# Antibody substitutions at the interface with a TusA family sulfurtransferase

The target is a sulfurtransferase TusA family protein from Candidatus Desantisbacteria.

Target sequence: MDIKTIEPVKEIDVLGRVCPYPLVMTKKATKGLISGNVIKILCDSEPSVTKEIPAFCEKNGLQMESVRLEDKGYWEVFVMKP

Starting antibody Fv, with its heavy (H:) and light (L:) chains each numbered sequentially: VH: QVQLQQSRAELARPGASVKMSCKASGYIFTTDDAQWVKQRPGQALEWIGYILLDYDVPKNNQKFKDKATLTADKSSSTAYMQLSSLTSDDSAVYYCAREDDDAEYWGQGTTLTVSS VL: DIVLTQSPAILSVTPGDSVSLSCRASQSVFFALHWYQQRSHESPRLLITYATVLASGIPSRFSGNGSGTDFTLNINSVETEDFGMYFCQQELSSPYTFGGGTKLEIK

Backbone model:
């Protein structure tokens, strides 16, 4: 299933924030998610999107997908509790 | 407040197996994982693995793949670790830990002594 | 496996001193590094998560800094309850390894 098409239950704006803040906010946002819930994170920190958030998701059994918006210079990151 | 109660100390012979438990009480919405850590006397902590209680799905440190088997019973909020084919190198304190927000809760440890 | 090297192995101080403990990773772990305290005969206790974030209930005299491969735990004005072992752990890549520890002892 393409998790980008699921309506997110939360949207988290961490644009302009530096590591580790985007990851910390992502972790907080996943608290209390039930199966099938998706959150969306707006993030312009490459280490957060490519390393830190993926590692957190792997540890916690969460699925993720990211889309780079080249025209805006940031990522939309989608995290789902399976 | 979350409290983690680990099972009591074990004395075992080489080649035997033991099963330890880690029971959480006091908070229903704790983290959905439990991690296990080994510490031999006077030595550093060694990560064994974790288990996702919601799914009863373990992930082990490759070094413990054939040594430690992690299971869980979500209904009783209990994580288990079975150690097999015991040797004297398995003599250690084994801790479990569970996370909630910015806090991490640790059990009191279970001491395993393996002796002839 | 990612190796974490802690230094010094032993640090002898007087209460009231301020100290810094080092943890170096064999490859970048970004900010995925945590600090633990373990007093004699006690379970470990999380102090700092993700390199810089103070864990719930931890006194503000503890702080962390660094990223990538070089990390520091700072204790401003050591208290008598602070003596014990300090470990770092990385959670970027499994296995989530610990450092060898630094013993903070009374001079």
């Amino acid at each position: 299933m393409d998790i980008k098409t699921i309506e997110p239950v939360k949207e988290i704006d961490v644009l302009g924030r530096v590591c580790p803040y985007p990851l910390v906010m992502t972790k907080k946002a996943t608290k209390g998610l039930i199966s099938g819930n998706v959150i969306k994170i707006l993030c312009d920190s490459e280490p957060s999107v490519t390393k830190e958030i993926p590692a957190f998701c792997e540890k916690n059994g969460l699925q993720m997908e990211s889309v780079r918006l080249e025209d805006k210079g940031y990522w939309e990151v989608f995290v789902m509790k399976p | 407040q979350v409290q983690l109660q680990q099972s009591r100390a074990e004395l075992a012979r080489p080649g035997a197996s033991v099963k330890m438990s880690c029971k959480a009480s006091g908070y229903i919405f704790t983290t959905d994982d439990a991690q296990w850590v080994k510490q031999r006397p006077g030595q550093a902590l060694e990560w064994i693995g974790y288990i996702l209680l919601d799914y009863d799905v373990p992930k082990n440190n490759q070094k413990f793949k054939d040594k430690a088997t992690l299971t869980a019973d979500k209904s009783s909020s209990t994580a288990y670790m079975q150690l097999s084919s015991l040797t004297s190198d398995d003599s250690a304190v084994y801790y479990c830990a569970r996370e909630d927000d910015d806090a991490e809760y640790w059990g009191q440890g279970t001491t395993l002594t393996v002796s002839s | 496996d990612i190796v974490l090297t802690q230094s010094p192995a032993i640090l002898s101080v007087t209460p009231g001193d301020s100290v810094s403990l080092s943890c170096r990773a064999s490859q970048s772990v970004f900010f995925a590094l945590h600090w633990y305290q373990q007093r004699s005969h006690e379970s470990p206790r999380l102090l700092i998560t993700y390199a810089t974030v103070l864990a719930s209930g931890i006194p503000s005299r503890f702080s962390g800094n660094g990223s990538g491969t070089d990390f520091t735990l700072n204790i401003n004005s050591v208290e008598t309850e602070d003596f014990g072992m300090y470990f770092c752990q990385q959670e970027l890549s499994s296995p989530y390894t610990f450092g060898g520890g630094t013993k903070l002892e009374i001079k």

All structures and binding outcomes here come from computed models of the complex, and none from measurement.

## The light chain's CDR-L1 loop

What happens with the substitution L:Phe31 to Leu?

Prediction: Binding is expected to weaken greatly, and the starting design remains the incumbent. L:Phe31 lies against target Cys19, Pro20 and Glu52, with a backbone hydrogen bond to Glu52. With leucine, the antibody cannot be placed reliably on the target. Leucine is also hydrophobic, so the missing feature may be the flat ring.

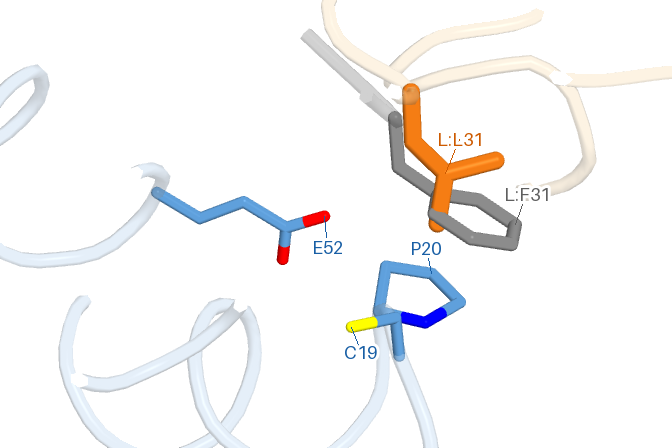
L:Phe31 to Leu, with the old side chain in gray, the new one in orange, and target Cys19, Pro20 and Glu52 in blue. In every panel, a dashed line is a polar contact in that particular model; the text goes by what most predictions agree on, which may be fewer bonds.

## The heavy chain's CDR-H2 loop

How does H:Asp54 to Glu fare?

Prediction: Modelled binding is about the same, so the incumbent stays. Both acids form a salt bridge with Lys81, on a strand of the target. The flexible lysine probably accommodates the extra length.

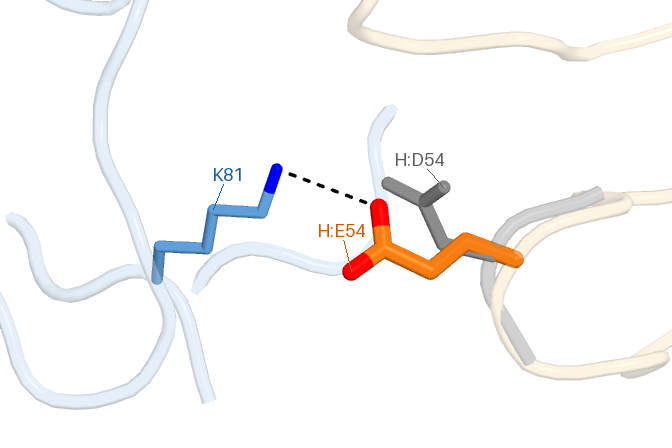
H:Asp54 to Glu, beside target Lys81.

What does H:Tyr50 to Glu do?

Prediction: The complex is predicted to be strongly destabilized, and tyrosine is kept. H:Tyr50 hydrogen-bonds to the backbone of target Glu58 and Lys59 and rests against that lysine. The variant has no dependable binding arrangement. Glutamate lacks both the ring and the donor hydroxyl, and target Glu58 may also repel it.

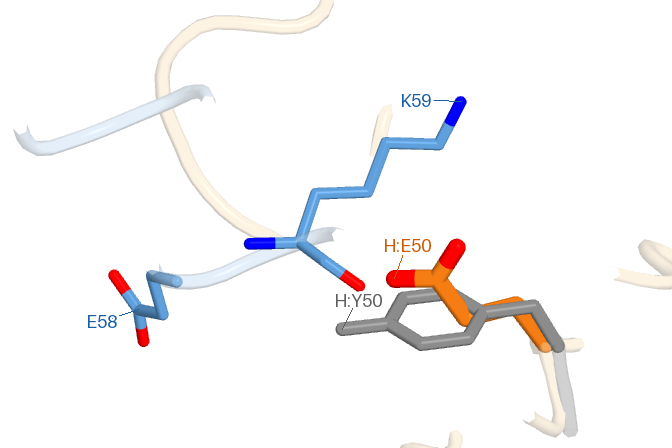
H:Tyr50 to Glu, overlaid on the earlier design's pose, with target Glu58 and Lys59.

## CDR-L1 and CDR-H1

What is the effect of L:Phe30 to Tyr, in CDR-L1?

Prediction: This substitution is predicted to strengthen binding, and the variant becomes the incumbent. Either ring lies against Pro47, Lys51 and Glu52, on a helical part of the target. The hydroxyl makes no evident new bond, so the contacts leave the gain unexplained.

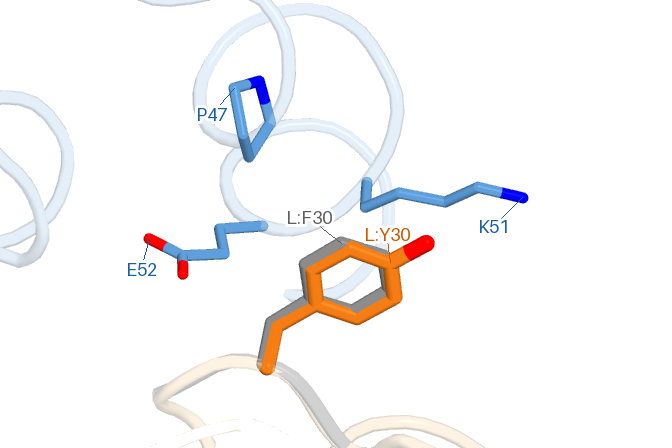
L:Phe30 to Tyr, with target Pro47, Lys51 and Glu52.

How does binding respond to H:Thr31 to Asp, in CDR-H1?

Prediction: Little change is expected, and threonine stays. In the incumbent, H:Thr31 hydrogen-bonds to target Lys81, whereas aspartate only grazes target Lys31. Losing that bond at no clear cost suggests that it contributes little.

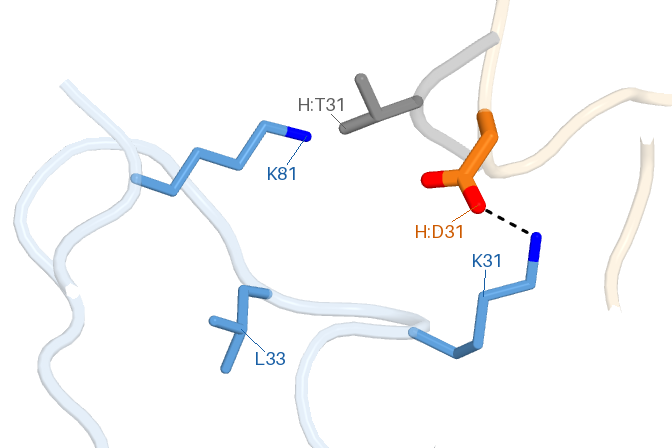
H:Thr31 to Asp, with target Lys31, Leu33 and Lys81.

What follows from L:Tyr30 to Lys?

Prediction: The trial gives a large predicted loss, so tyrosine is retained. Without the ring that covered target Pro47, Lys51 and Glu52, the antibody's placement becomes uncertain. Lysine could in principle pair with target Glu52, but the lost packing surface and repulsion from target Lys51 plausibly count for more.

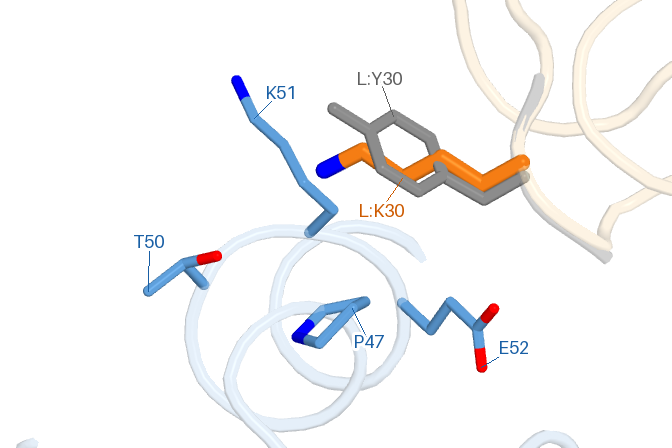
L:Tyr30 to Lys, overlaid on the earlier design's pose, with target Pro47, Thr50, Lys51 and Glu52.

## Across the light chain's loops

What does L:Tyr96 to Arg do in CDR-L3?

Prediction: The variant is predicted to bind far more weakly and is set aside. L:Tyr96 leans on target Lys59, and arginine yields no trustworthy model of the complex. A likely reason is that it puts a positive charge beside a lysine that previously had a neutral ring to rest on.

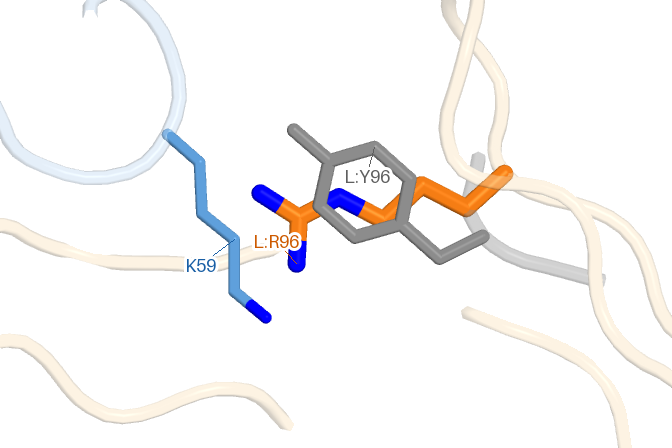
L:Tyr96 to Arg, beside target Lys59.

How does L:Phe31 to His fare in CDR-L1?

Prediction: Histidine is predicted to stabilize the complex and is carried forward. It keeps phenylalanine's packing against target Cys19, Pro20 and Glu52, along with the backbone hydrogen bond, and adds another hydrogen bond to Glu52. Taken with the leucine trial, this suggests that the site favors a flat ring, especially one whose nitrogen can donate to the target's carboxylate.

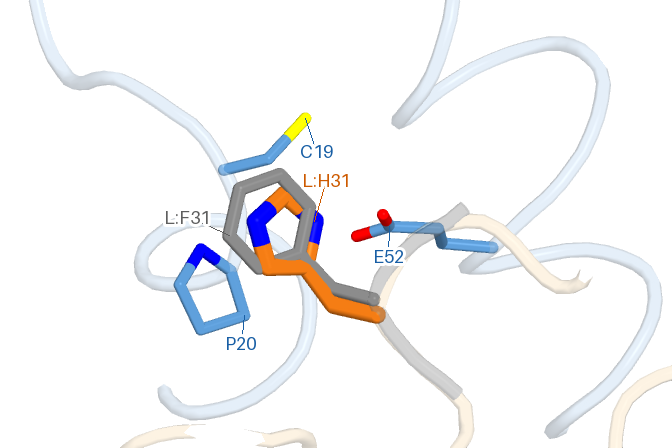
L:Phe31 to His, with target Cys19, Pro20 and Glu52.

What comes of L:Thr52 to Ile, in CDR-L2?

Prediction: There is a predicted gain, and isoleucine joins the incumbent. Threonine only brushes target Pro20, while isoleucine settles against both Pro20 and Tyr21, where a target loop meets a helix. Its larger, nonpolar side chain probably suits these rings better than threonine's hydroxyl does.

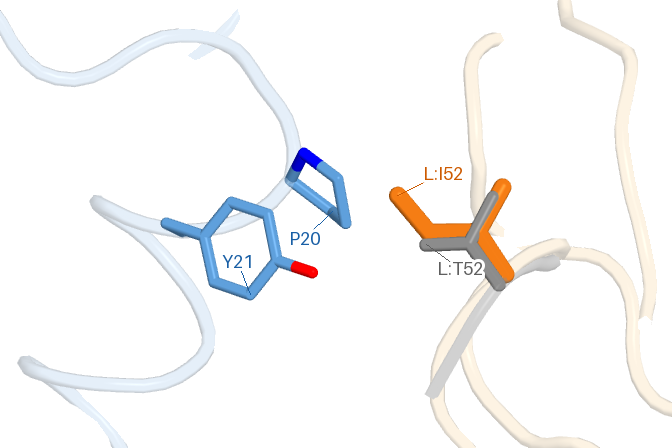
L:Thr52 to Ile, with target Pro20 and Tyr21.

## CDR-H2 and CDR-L1 along the target's helical surface

What is the effect of H:Lys59 to Ala, in CDR-H2?

Prediction: Alanine is predicted to weaken binding sharply, so lysine stays. H:Lys59 forms a salt bridge with target Glu58, whereas alanine makes no lasting contact. The hydrogen bond from H:Tyr55 to the backbone of target Pro82 also disappears. The charge pair may therefore help position the rest of the loop.

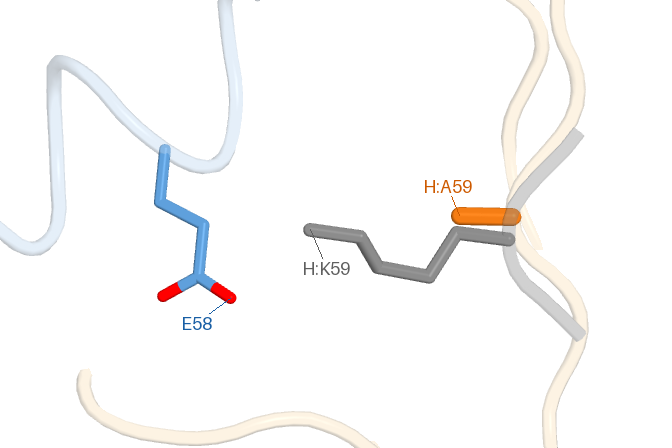
H:Lys59 to Ala, beside target Glu58.

What happens with L:Ala32 to Val, in CDR-L1?

Prediction: This variant is predicted to bind more tightly and takes over as the incumbent. Alanine has no consistent contact with the target, but valine reaches target Glu52. Elsewhere, L:Tyr50 gains packing against target Lys27, while H:Asp33 loses a salt bridge with target Lys59. Valine may fill a small gap, with a benefit that outweighs the lost charge pair.

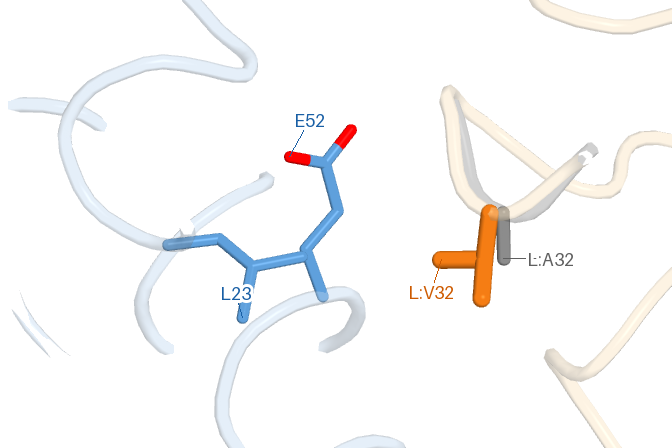
L:Ala32 to Val, with target Leu23 and Glu52.

What does the reversal L:Tyr30 to Phe do in this incumbent?

Prediction: Computed binding is essentially unchanged, and tyrosine remains. Both rings again cover target Pro47, Lys51 and Glu52. Tyrosine's earlier advantage does not show in this background, and the contacts do not say why. Given the lysine trial, the ring appears to matter more than the hydroxyl.

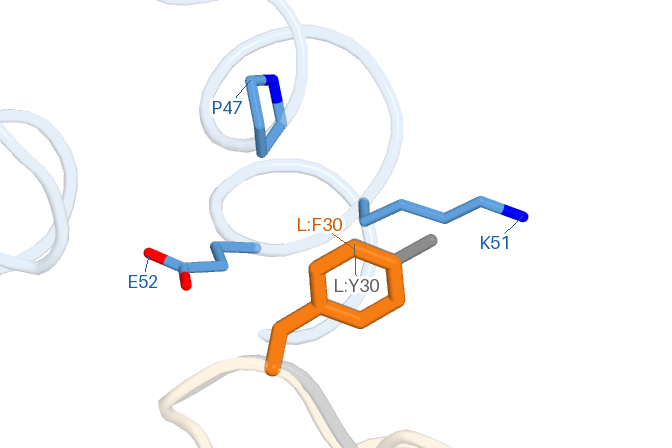
L:Tyr30 to Phe, with target Pro47, Lys51 and Glu52.

## CDR-L3 and CDR-H3

How does binding respond to L:Tyr96 to Gln?

Prediction: The result is a predicted loss, though smaller than with arginine, and the incumbent stands. Glutamine scarcely reaches target Lys59, which tyrosine packs against. Since even a neutral replacement does harm, the ring itself seems useful, and arginine's charge probably added a further penalty.

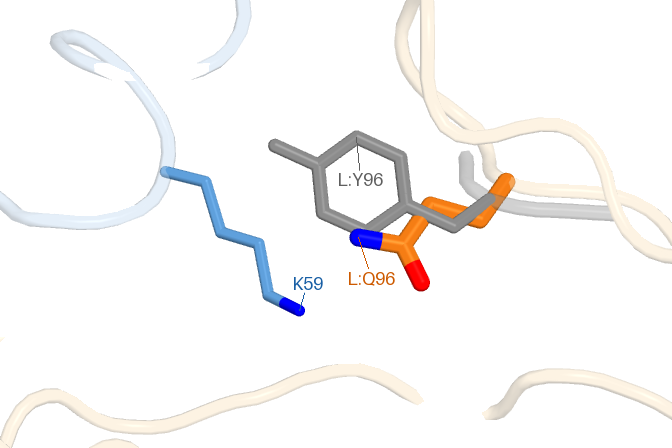
L:Tyr96 to Gln, beside target Lys59.

What comes of L:Leu92 to Phe, also in CDR-L3?

Prediction: Binding is expected to stay level, so leucine is kept. In the incumbent, leucine only skims target Lys51 and Ala55, and phenylalanine presses against both. However, H:Tyr50 loses its hydrogen bond to the backbone of target Lys59, and L:Val32 loses its packing against target Glu52. The local gain seems to be offset by these losses.

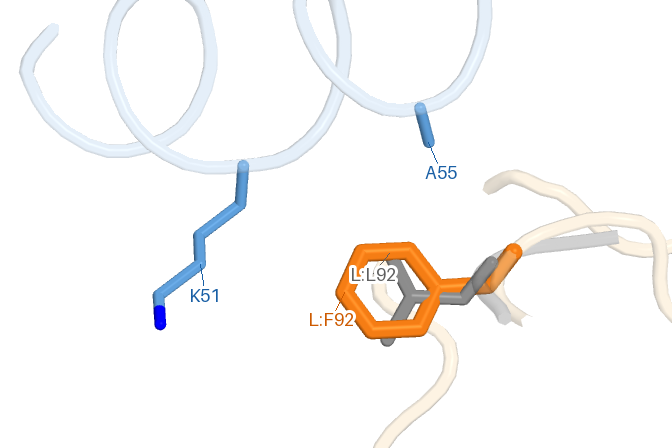
L:Leu92 to Phe, with target Lys51 and Ala55.

How does H:Asp101 to Glu fare in CDR-H3?

Prediction: The substitution is predicted to be neutral and is not adopted. Either acid makes only glancing contact with Lys31, in a target loop. The longer side chain creates no salt bridge, which suggests that this position is peripheral.

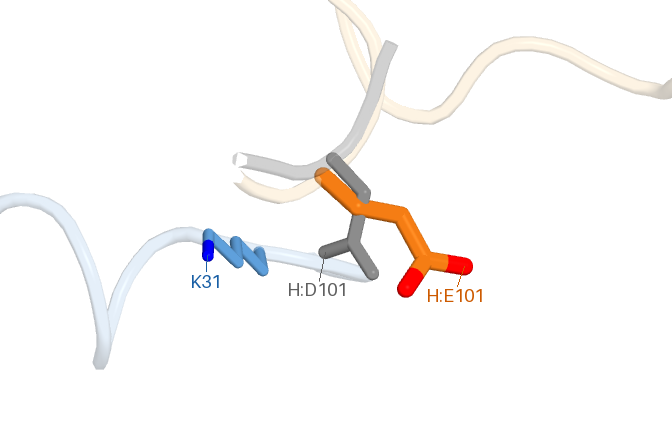
H:Asp101 to Glu, near target Lys31.

## The whole interface

The best design overall carries L:Phe30 to Tyr, L:Phe31 to His, L:Ala32 to Val and L:Thr52 to Ile, with the heavy chain unchanged. It is predicted to bind far more tightly than the start, and its interface is modelled with confidence.

Final sequence: VH: QVQLQQSRAELARPGASVKMSCKASGYIFTTDDAQWVKQRPGQALEWIGYILLDYDVPKNNQKFKDKATLTADKSSSTAYMQLSSLTSDDSAVYYCAREDDDAEYWGQGTTLTVSS VL: DIVLTQSPAILSVTPGDSVSLSCRASQSVYHVLHWYQQRSHESPRLLITYAIVLASGIPSRFSGNGSGTDFTLNINSVETEDFGMYFCQQELSSPYTFGGGTKLEIK

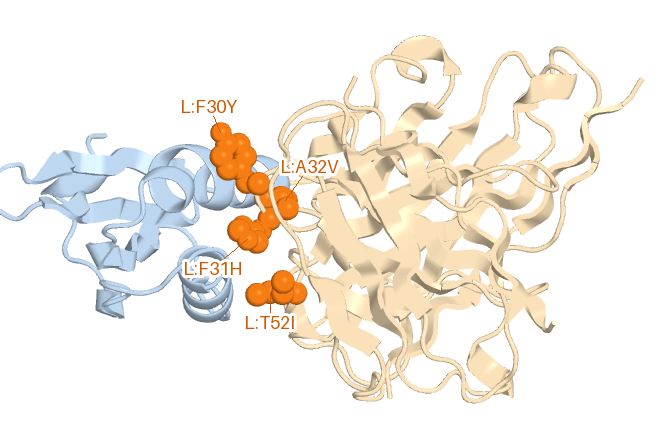
The whole final complex, with the target in pale blue, the binder in pale orange and the side chains that differ from the start as orange spheres.

What does this target want from a binder?

On the light chain, the predictions favor an aromatic ring at L:30 against target Pro47, Lys51 and Glu52, and a ring that can also hydrogen-bond to target Glu52 at L:31, as histidine does. They favor modest nonpolar side chains nearby: L:Val32 against target Glu52, and L:Ile52 against target Pro20 and Tyr21.

Around target Glu58 and Lys59, they favor keeping H:Tyr50, L:Tyr96 and the positive charge of H:Lys59. Either acid serves at H:54, opposite target Lys81. The final model also pairs H:Glu99 with target Lys27 and L:Glu91 with target Lys59, and sets L:Tyr50 against target Pro20, Leu23 and Lys27, although no trial tests those positions.

The predictions argue against replacing the tested rings with nonaromatic side chains, particularly where that puts like charges together, and against removing the salt bridge to target Glu58. They show no benefit from extra bulk at L:92, an acid at H:31 or a longer acid at H:101.